User: What chemical problem does a nanobody face on this Sulfurospirillum acyltransferase?

Reply: The site is largely helical, with small and nonpolar side chains lying among charged ones. A binder has to cover the nonpolar patches without burying charges that lack a partner. Every structure and outcome here is a computer prediction, not a laboratory measurement.

User: Here are the sequences, each numbered sequentially rather than by an antibody scheme.

Target: MKIVRITKNDLPKLSTLFTEFIGTKSNLGKMSSSLDSIMANPNYSVLGAKIEDDLIGSAMGIICFDLVGECQSFMVIENVVVATHARSKGVGRALMSALEAEALKANCRYIMLVSSISRVDAHEFYKSLGYETDGFKGFKKYMV

Starting nanobody: EVQLVESGGGLVQAGGSLRLSCVASGIDVEYSLLAWYRQPPGNERDWVATIIVDYIKYADSVKGRFTVSRDNAKNTLYLQMNSLEPEDTATYYCWDQSNKIWGQGTLVTVSS

Predicted structure:
């Protein structure tokens, strides 16, 4: 298994993974344009897990600048997806560890992510990686 | 159950070298956020180095003298310490950030 940066050739398979995880049909043309913007921004890390060129998982980390204290950055993680047939093979752990390495390299003070309260299996996964579930509340507002 | 067991400490003359080991169980060192700390006599624990996957970050006081590595097959983290100075005298600890687990420590004494 290899952890790589997502390229345009990966977008059709990545779209399939997002549909399975999120349930929303992806627009490939808009995905391609969005990836151009992501690749032009060094604070984005969009990683994929591959076995023999088959994309079986992906995760995105965004390094955010900060103005508090020593102005250390922090990372936000989104879009963690693993193909159903590749679950329990350490794919999620490998993706998250690669993003944590990017965060450490960028001197991030912390990493945060939000998971739906109904995704209990995902919560146990993140807890096993040392992500805290107490002491904070996440708030999400849809603009559309 | 996560356990970390350090070894390889001892007495060495200034300018000498030692290699410390941290054998892990209950975690996979390949994907774990692990660190070395040290506690000089009568002082607080000081950060030495952190490793995640293939990225390693060192404290300024040890850069160029200390090297972290791991053996995934033996599930073991290493700290190679070269050009040791009396100020490096401390108990050295392995730390698992995710589980917040310390090892028991191994004493390194650097004589003048």
């Amino acid at each position: 298994m290899k952890i790589v940066r997502i390229t345009k050739n990966d977008l059709p398979k990545l779209s399939t993974l997002f549909t399975e995880f999120i349930g929303t049909k992806s627009n490939l043309g808009k995905m391609s344009s969005s990836l151009d913007s992501i690749m032009a921004n060094p604070n984005y890390s969009v990683l994929g897990a591959k076995i023999e060129d088959d994309l079986i998982g992906s995760a995105m980390g965004i390094i955010c600048f900060d103005l508090v204290g020593e102005c250390q950055s922090f990372m936000v993680i989104e879009n963690v997806v693993v193909a159903t047939h590749a679950r329990s093979k350490g794919v999620g752990r490998a993706l998250m560890s690669a993003l944590e390495a990017e965060a450490l390299k960028a001197n991030c003070r912390y990493i945060m992510l939000v998971s739906s309260i109904s995704r209990v299996d995902a919560h146990e996964f993140y807890k096993s990686l040392g992500y805290e579930t107490d002491g904070f509340k996440g708030f999400k507002k849809y603009m559309v | 159950e996560v356990q970390l067991v350090e070894s390889g400490g001892g007495l060495v003359q200034a300018g000498g070298s030692l290699r410390l080991s941290c054998v892990a169980s209950g975690i996979d060192v390949e994907y774990s956020l692990l660190a070395w700390y040290r506690q000089p006599p009568g002082n607080e624990r000081d950060w030495v180095a952190t490793i995640i996957v293939d990225y390693i970050k060192y404290a300024d006081s040890v850069k160029g003298r200390f090297t972290v590595s791991r053996d995934n097959a033996k599930n073991t983290l290493y700290l190679q310490m070269n050009s040791l100075e009396p100020e490096d005298t401390a108990t050295y600890y392995c730390w698992d950030q995710s589980n917040k687990i310390w090892g028991q420590g191994t004493l390194v004494t650097v004589s003048s």

Would Y31K, in CDR1, hurt the binder's grip on the target?

Reply: Yes, it is predicted to weaken binding greatly. The binder's Tyr31 lies against target Arg93, Ala94 and Ser97, and its backbone hydrogen-bonds to Ser97. With lysine, no reliable pose emerges. Losing the ring and placing a positive charge near Arg93 may both matter.

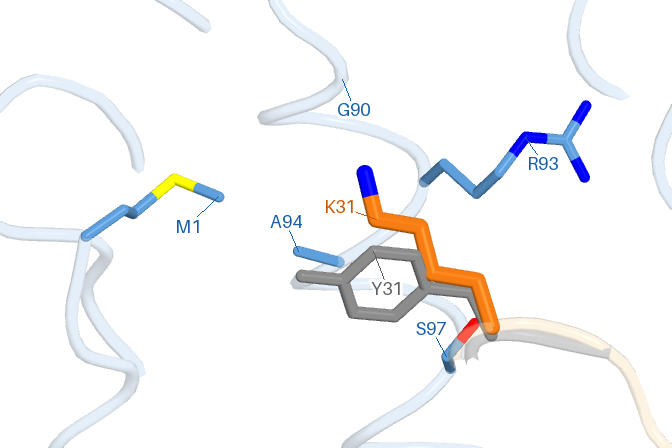
Y31K laid onto the earlier pose near target Arg93, Ala94 and Ser97, with the old side chain gray, the new one orange and target residues blue. Here and below, any dashes link polar atoms that lie close in one sampled model; the description keeps to bonds found in a majority of the models.

User: Is I52L, in CDR2, a neutral swap?

Reply: Yes, it is predicted to be about neutral. Ile52 touches target Ser97, Glu100, Ala101 and Leu104, and leucine keeps all but Ser97. The binder's Asp54 gains a salt bridge to target Lys105, while its Thr50 leaves target Leu104 and its Lys57 loses a hydrogen bond to target Asn107. These shifts may cancel, and Ile52 stays.

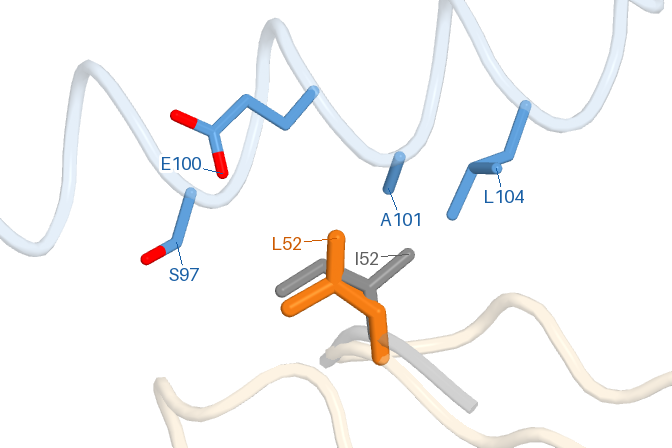
I52L beside target Ser97, Glu100, Ala101 and Leu104.

User: Would the Y31F mutant bind more weakly or more strongly than the starting design?

Reply: Probably neither; the predictions are roughly equal. Phenylalanine keeps tyrosine's contacts with target Arg93, Ala94 and Ser97, including the backbone hydrogen bond. The hydroxyl therefore looks dispensable, but removing it offers nothing, so Tyr31 remains.

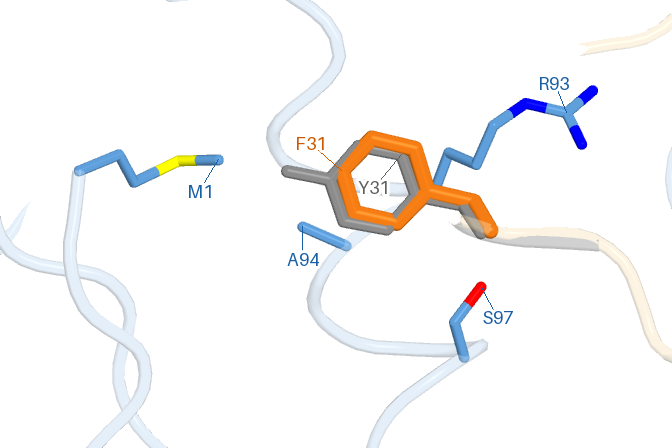
Y31F beside target Arg93, Ala94 and Ser97.

User: What does S98H, in CDR3, do to affinity?

Reply: It raises the predicted affinity. Ser98 touches target Leu129 and hydrogen-bonds to its backbone. Histidine still touches Leu129, but also rests against target Glu100, hydrogen-bonds to it, and forms a backbone-to-backbone hydrogen bond with target Gly130. A ring that both packs and donates a hydrogen bond seems to suit this acidic spot, even though the binder's Ile52 slips off target Leu104. This becomes the best design so far.

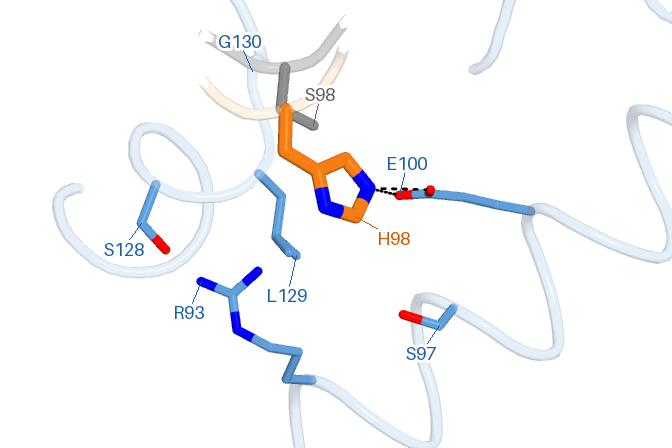
S98H among target Glu100, Leu129 and Gly130.

User: What happens if we add Y55F, in CDR2?

Reply: Predicted binding is roughly unchanged. Either ring lies against target Leu104 and Lys105, whose long carbon chain also offers nonpolar surface. The hydroxyl appears to add little, and the swap is not carried forward.

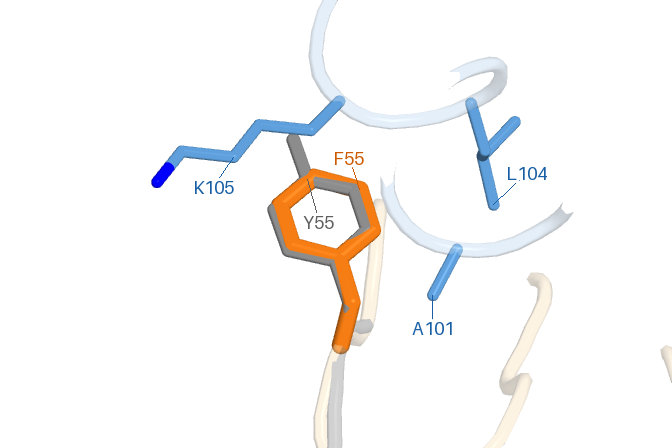
Y55F beside target Leu104 and Lys105.

User: I52V would impair recognition of the target. True?

Reply: Not true; recognition is predicted to improve. Valine touches target Ser97, Glu100 and Ala101, just as isoleucine does in the best design so far, and the binder's Tyr31 now reaches target Met1. Being one carbon smaller may let the binder settle better, though the contacts at position 52 don't explain the gain. Val52 joins His98 in the best design so far.

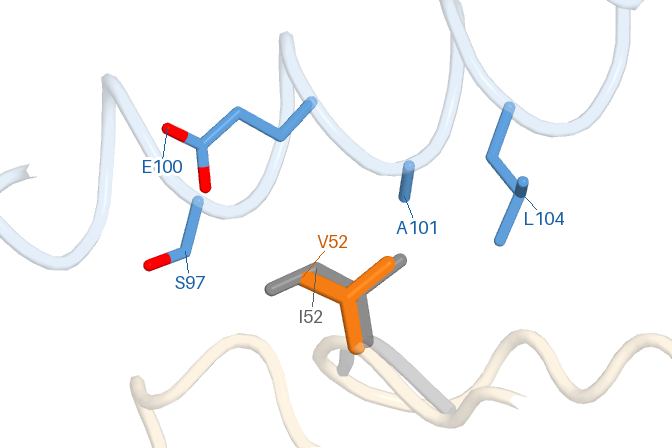
I52V beside target Ser97, Glu100 and Ala101.

User: Would Y55D loosen the binder's hold?

Reply: Yes, the model expects far weaker binding. The ring that covers target Leu104 and Lys105 is gone, and the complex has no trustworthy pose. Aspartate might in principle pair with the lysine, but a short, charged side chain is probably a poor cover for leucine.

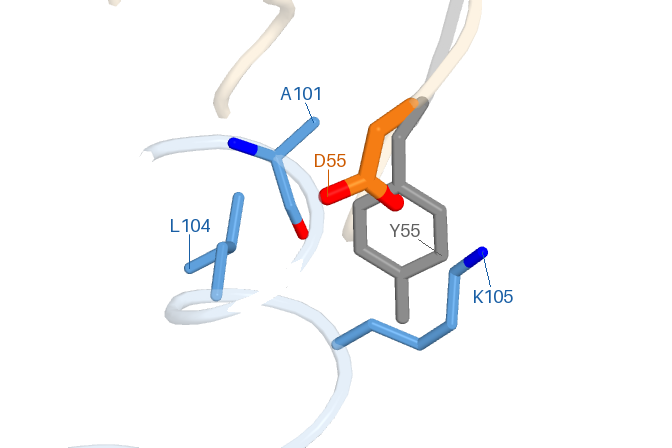
Y55D laid onto the earlier pose near target Leu104 and Lys105.

User: Is H98N neutral as far as binding goes?

Reply: No, it is predicted to be very detrimental. In the best design so far, His98 hydrogen-bonds to target Arg93 and Glu100 and packs against Glu100. Asparagine loses all of that, keeping only the Leu129 contact and the backbone bond to Gly130. The binder's Tyr31 also leaves target Met1. Polarity without enough reach seems insufficient here.

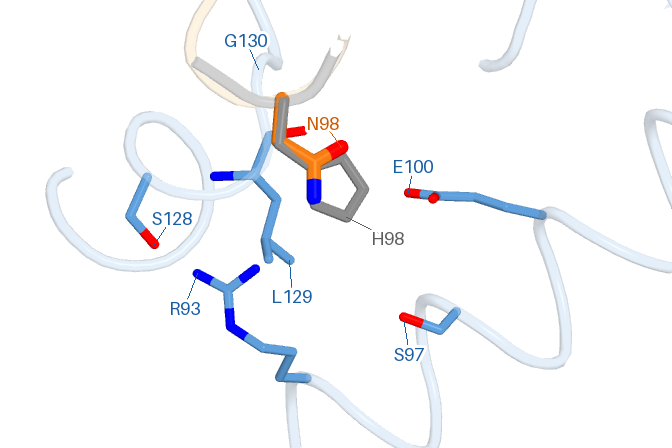
H98N among target Arg93, Glu100, Leu129 and Gly130.

User: Would the H98F mutant be weaker or stronger than the best design so far?

Reply: Much weaker, the prediction says. Phenylalanine offers a ring but cannot reproduce histidine's hydrogen bonds to target Arg93 and Glu100, and the model finds no convincing placement for the binder. A purely nonpolar ring probably leaves those charges without a partner.

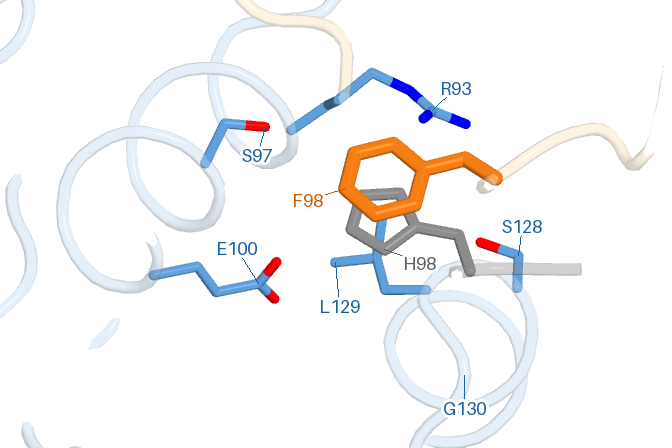
H98F near target Arg93, Glu100 and Leu129.

User: What does V53Y, in CDR2, do to affinity?

Reply: Computed affinity goes up. Val53 touches only target Ser97, whereas tyrosine also extends to Ala98 and to Ile3 on a strand. Covering that extra nonpolar surface apparently outweighs the loss of the binder's Tyr31 backbone hydrogen bond to Ser97. The best design so far now carries Val52, Tyr53 and His98.

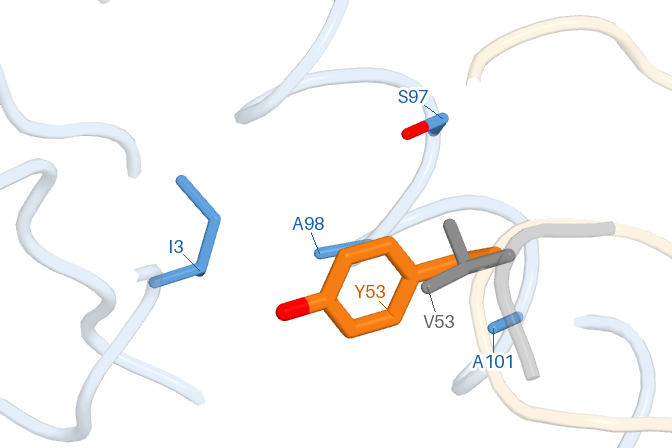
V53Y beside target Ile3, Ser97 and Ala98.

User: What happens to binding with L33N, in CDR1?

Reply: It is expected to get much weaker. Leu33 packs against target Glu100, and asparagine hydrogen-bonds to it instead. The neighbors rearrange: the binder's Tyr31 and Val52 stop packing on target Ser97 and its Thr50 leaves target Leu104, although Tyr31 regains its backbone bond and Val52 reaches Leu104. Leucine's nonpolar bulk may support the surrounding contacts in a way that a hydrogen bond cannot replace.

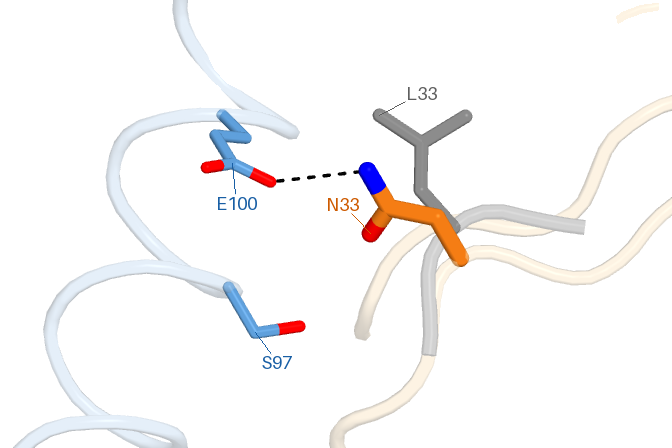
L33N beside target Ser97 and Glu100.

User: H98W would impair recognition. True?

Reply: True, according to the model. Tryptophan keeps histidine's hydrogen bond to target Glu100 and its packing on Glu100 and Leu129, and also touches Arg93 and Ser97. However, the backbone bond to target Gly130 disappears, and the binder's Tyr31 stops packing on Ser97. The larger ring may crowd the site, so His98 stays.

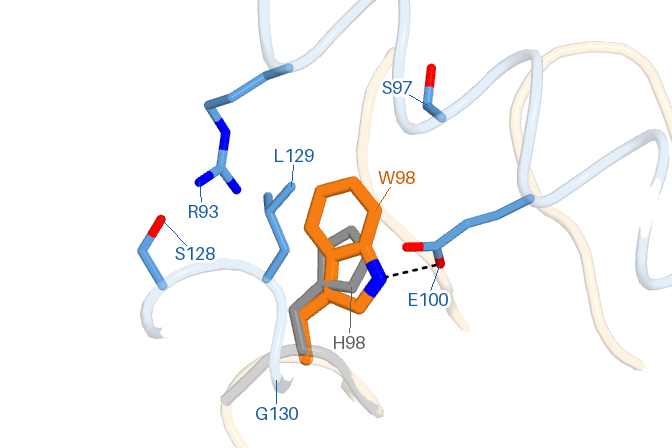
H98W among target Arg93, Ser97, Glu100, Leu129 and Gly130.

User: Would D54N, in CDR2, hurt the grip?

Reply: No, predicted binding holds steady. Aspartate and asparagine each only graze target Ala101, so the charge seems to matter little in this pose. Asp54 is retained.

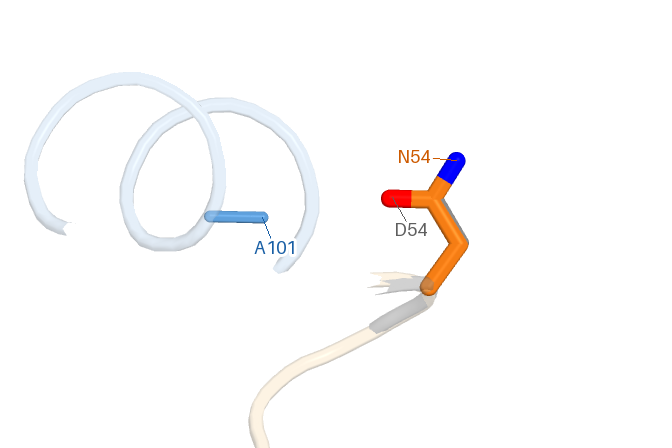
D54N near target Ala101.

User: Is Y31T a neutral swap?

Reply: No, it is modelled as detrimental. Tyr31 spans target Met1, Arg93, Ala94 and Ser97, but threonine reaches only Arg93 and Ala94. The binder's Tyr53 picks up target Ala101, apparently too little to compensate. Taken with the lysine and phenylalanine mutants, this suggests that position 31 needs a broad aromatic face.

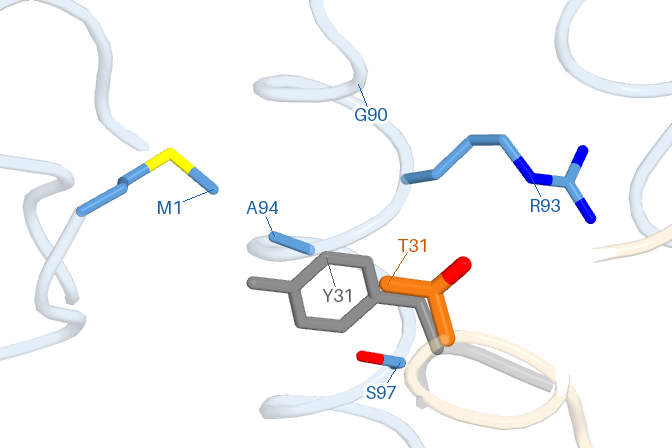
Y31T near target Met1, Arg93, Ala94 and Ser97.

User: Would K57Q, in CDR2, bind more weakly or more strongly?

Reply: More weakly, by prediction. Lys57 lies along target Leu104 and hydrogen-bonds to Asn107. Glutamine instead bonds to target Glu102, with the binder in a different pose. Lysine's length may help anchor this edge, though the changed pose makes a local explanation uncertain.

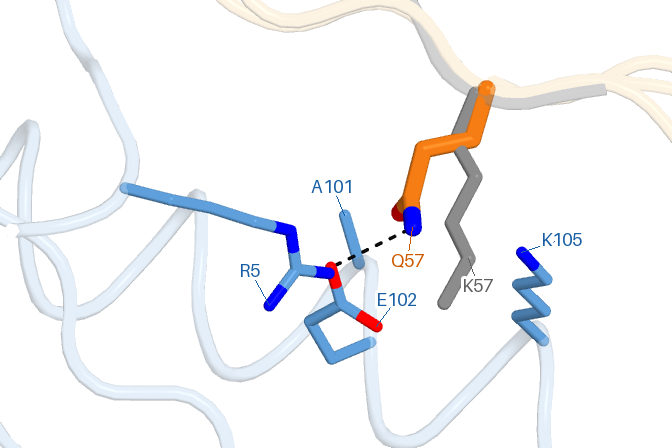
K57Q with the old binder laid onto the new pose, near target Ala101, Glu102 and Lys105.

User: Which design is best overall?

Reply: The one combining S98H, I52V and V53Y, which is predicted to bind far better than the starting nanobody and has a confidently modelled interface.

Final nanobody: EVQLVESGGGLVQAGGSLRLSCVASGIDVEYSLLAWYRQPPGNERDWVATIVYDYIKYADSVKGRFTVSRDNAKNTLYLQMNSLEPEDTATYYCWDQHNKIWGQGTLVTVSS

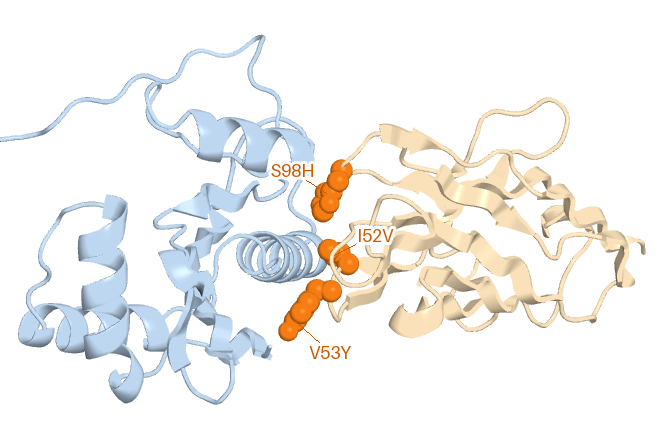
The final complex, with the target pale blue, the binder pale orange and the side chains that differ from the start as orange spheres.

User: What does this target want from a binder?

Reply: The predictions favor aromatic rings along its helix: binder position 31 over target Arg93 and Ala94, position 53 reaching Ile3 and Ala98, and position 55 over Leu104 and Lys105. Tyrosine and phenylalanine look interchangeable at 31 and 55.

Near target Glu100, they favor a compact valine at 52, a nonpolar leucine at 33, and histidine at 98, which bonds to the glutamate while its backbone pairs with Gly130. Lysine at 57 holds the edge at target Asn107, and position 54 tolerates losing its charge.

They argue against charged or small polar replacements for the rings at 31 and 55, and against shortening Lys57 or making 33 polar. At 98, avoid side chains that are shorter, much bulkier or unable to form hydrogen bonds.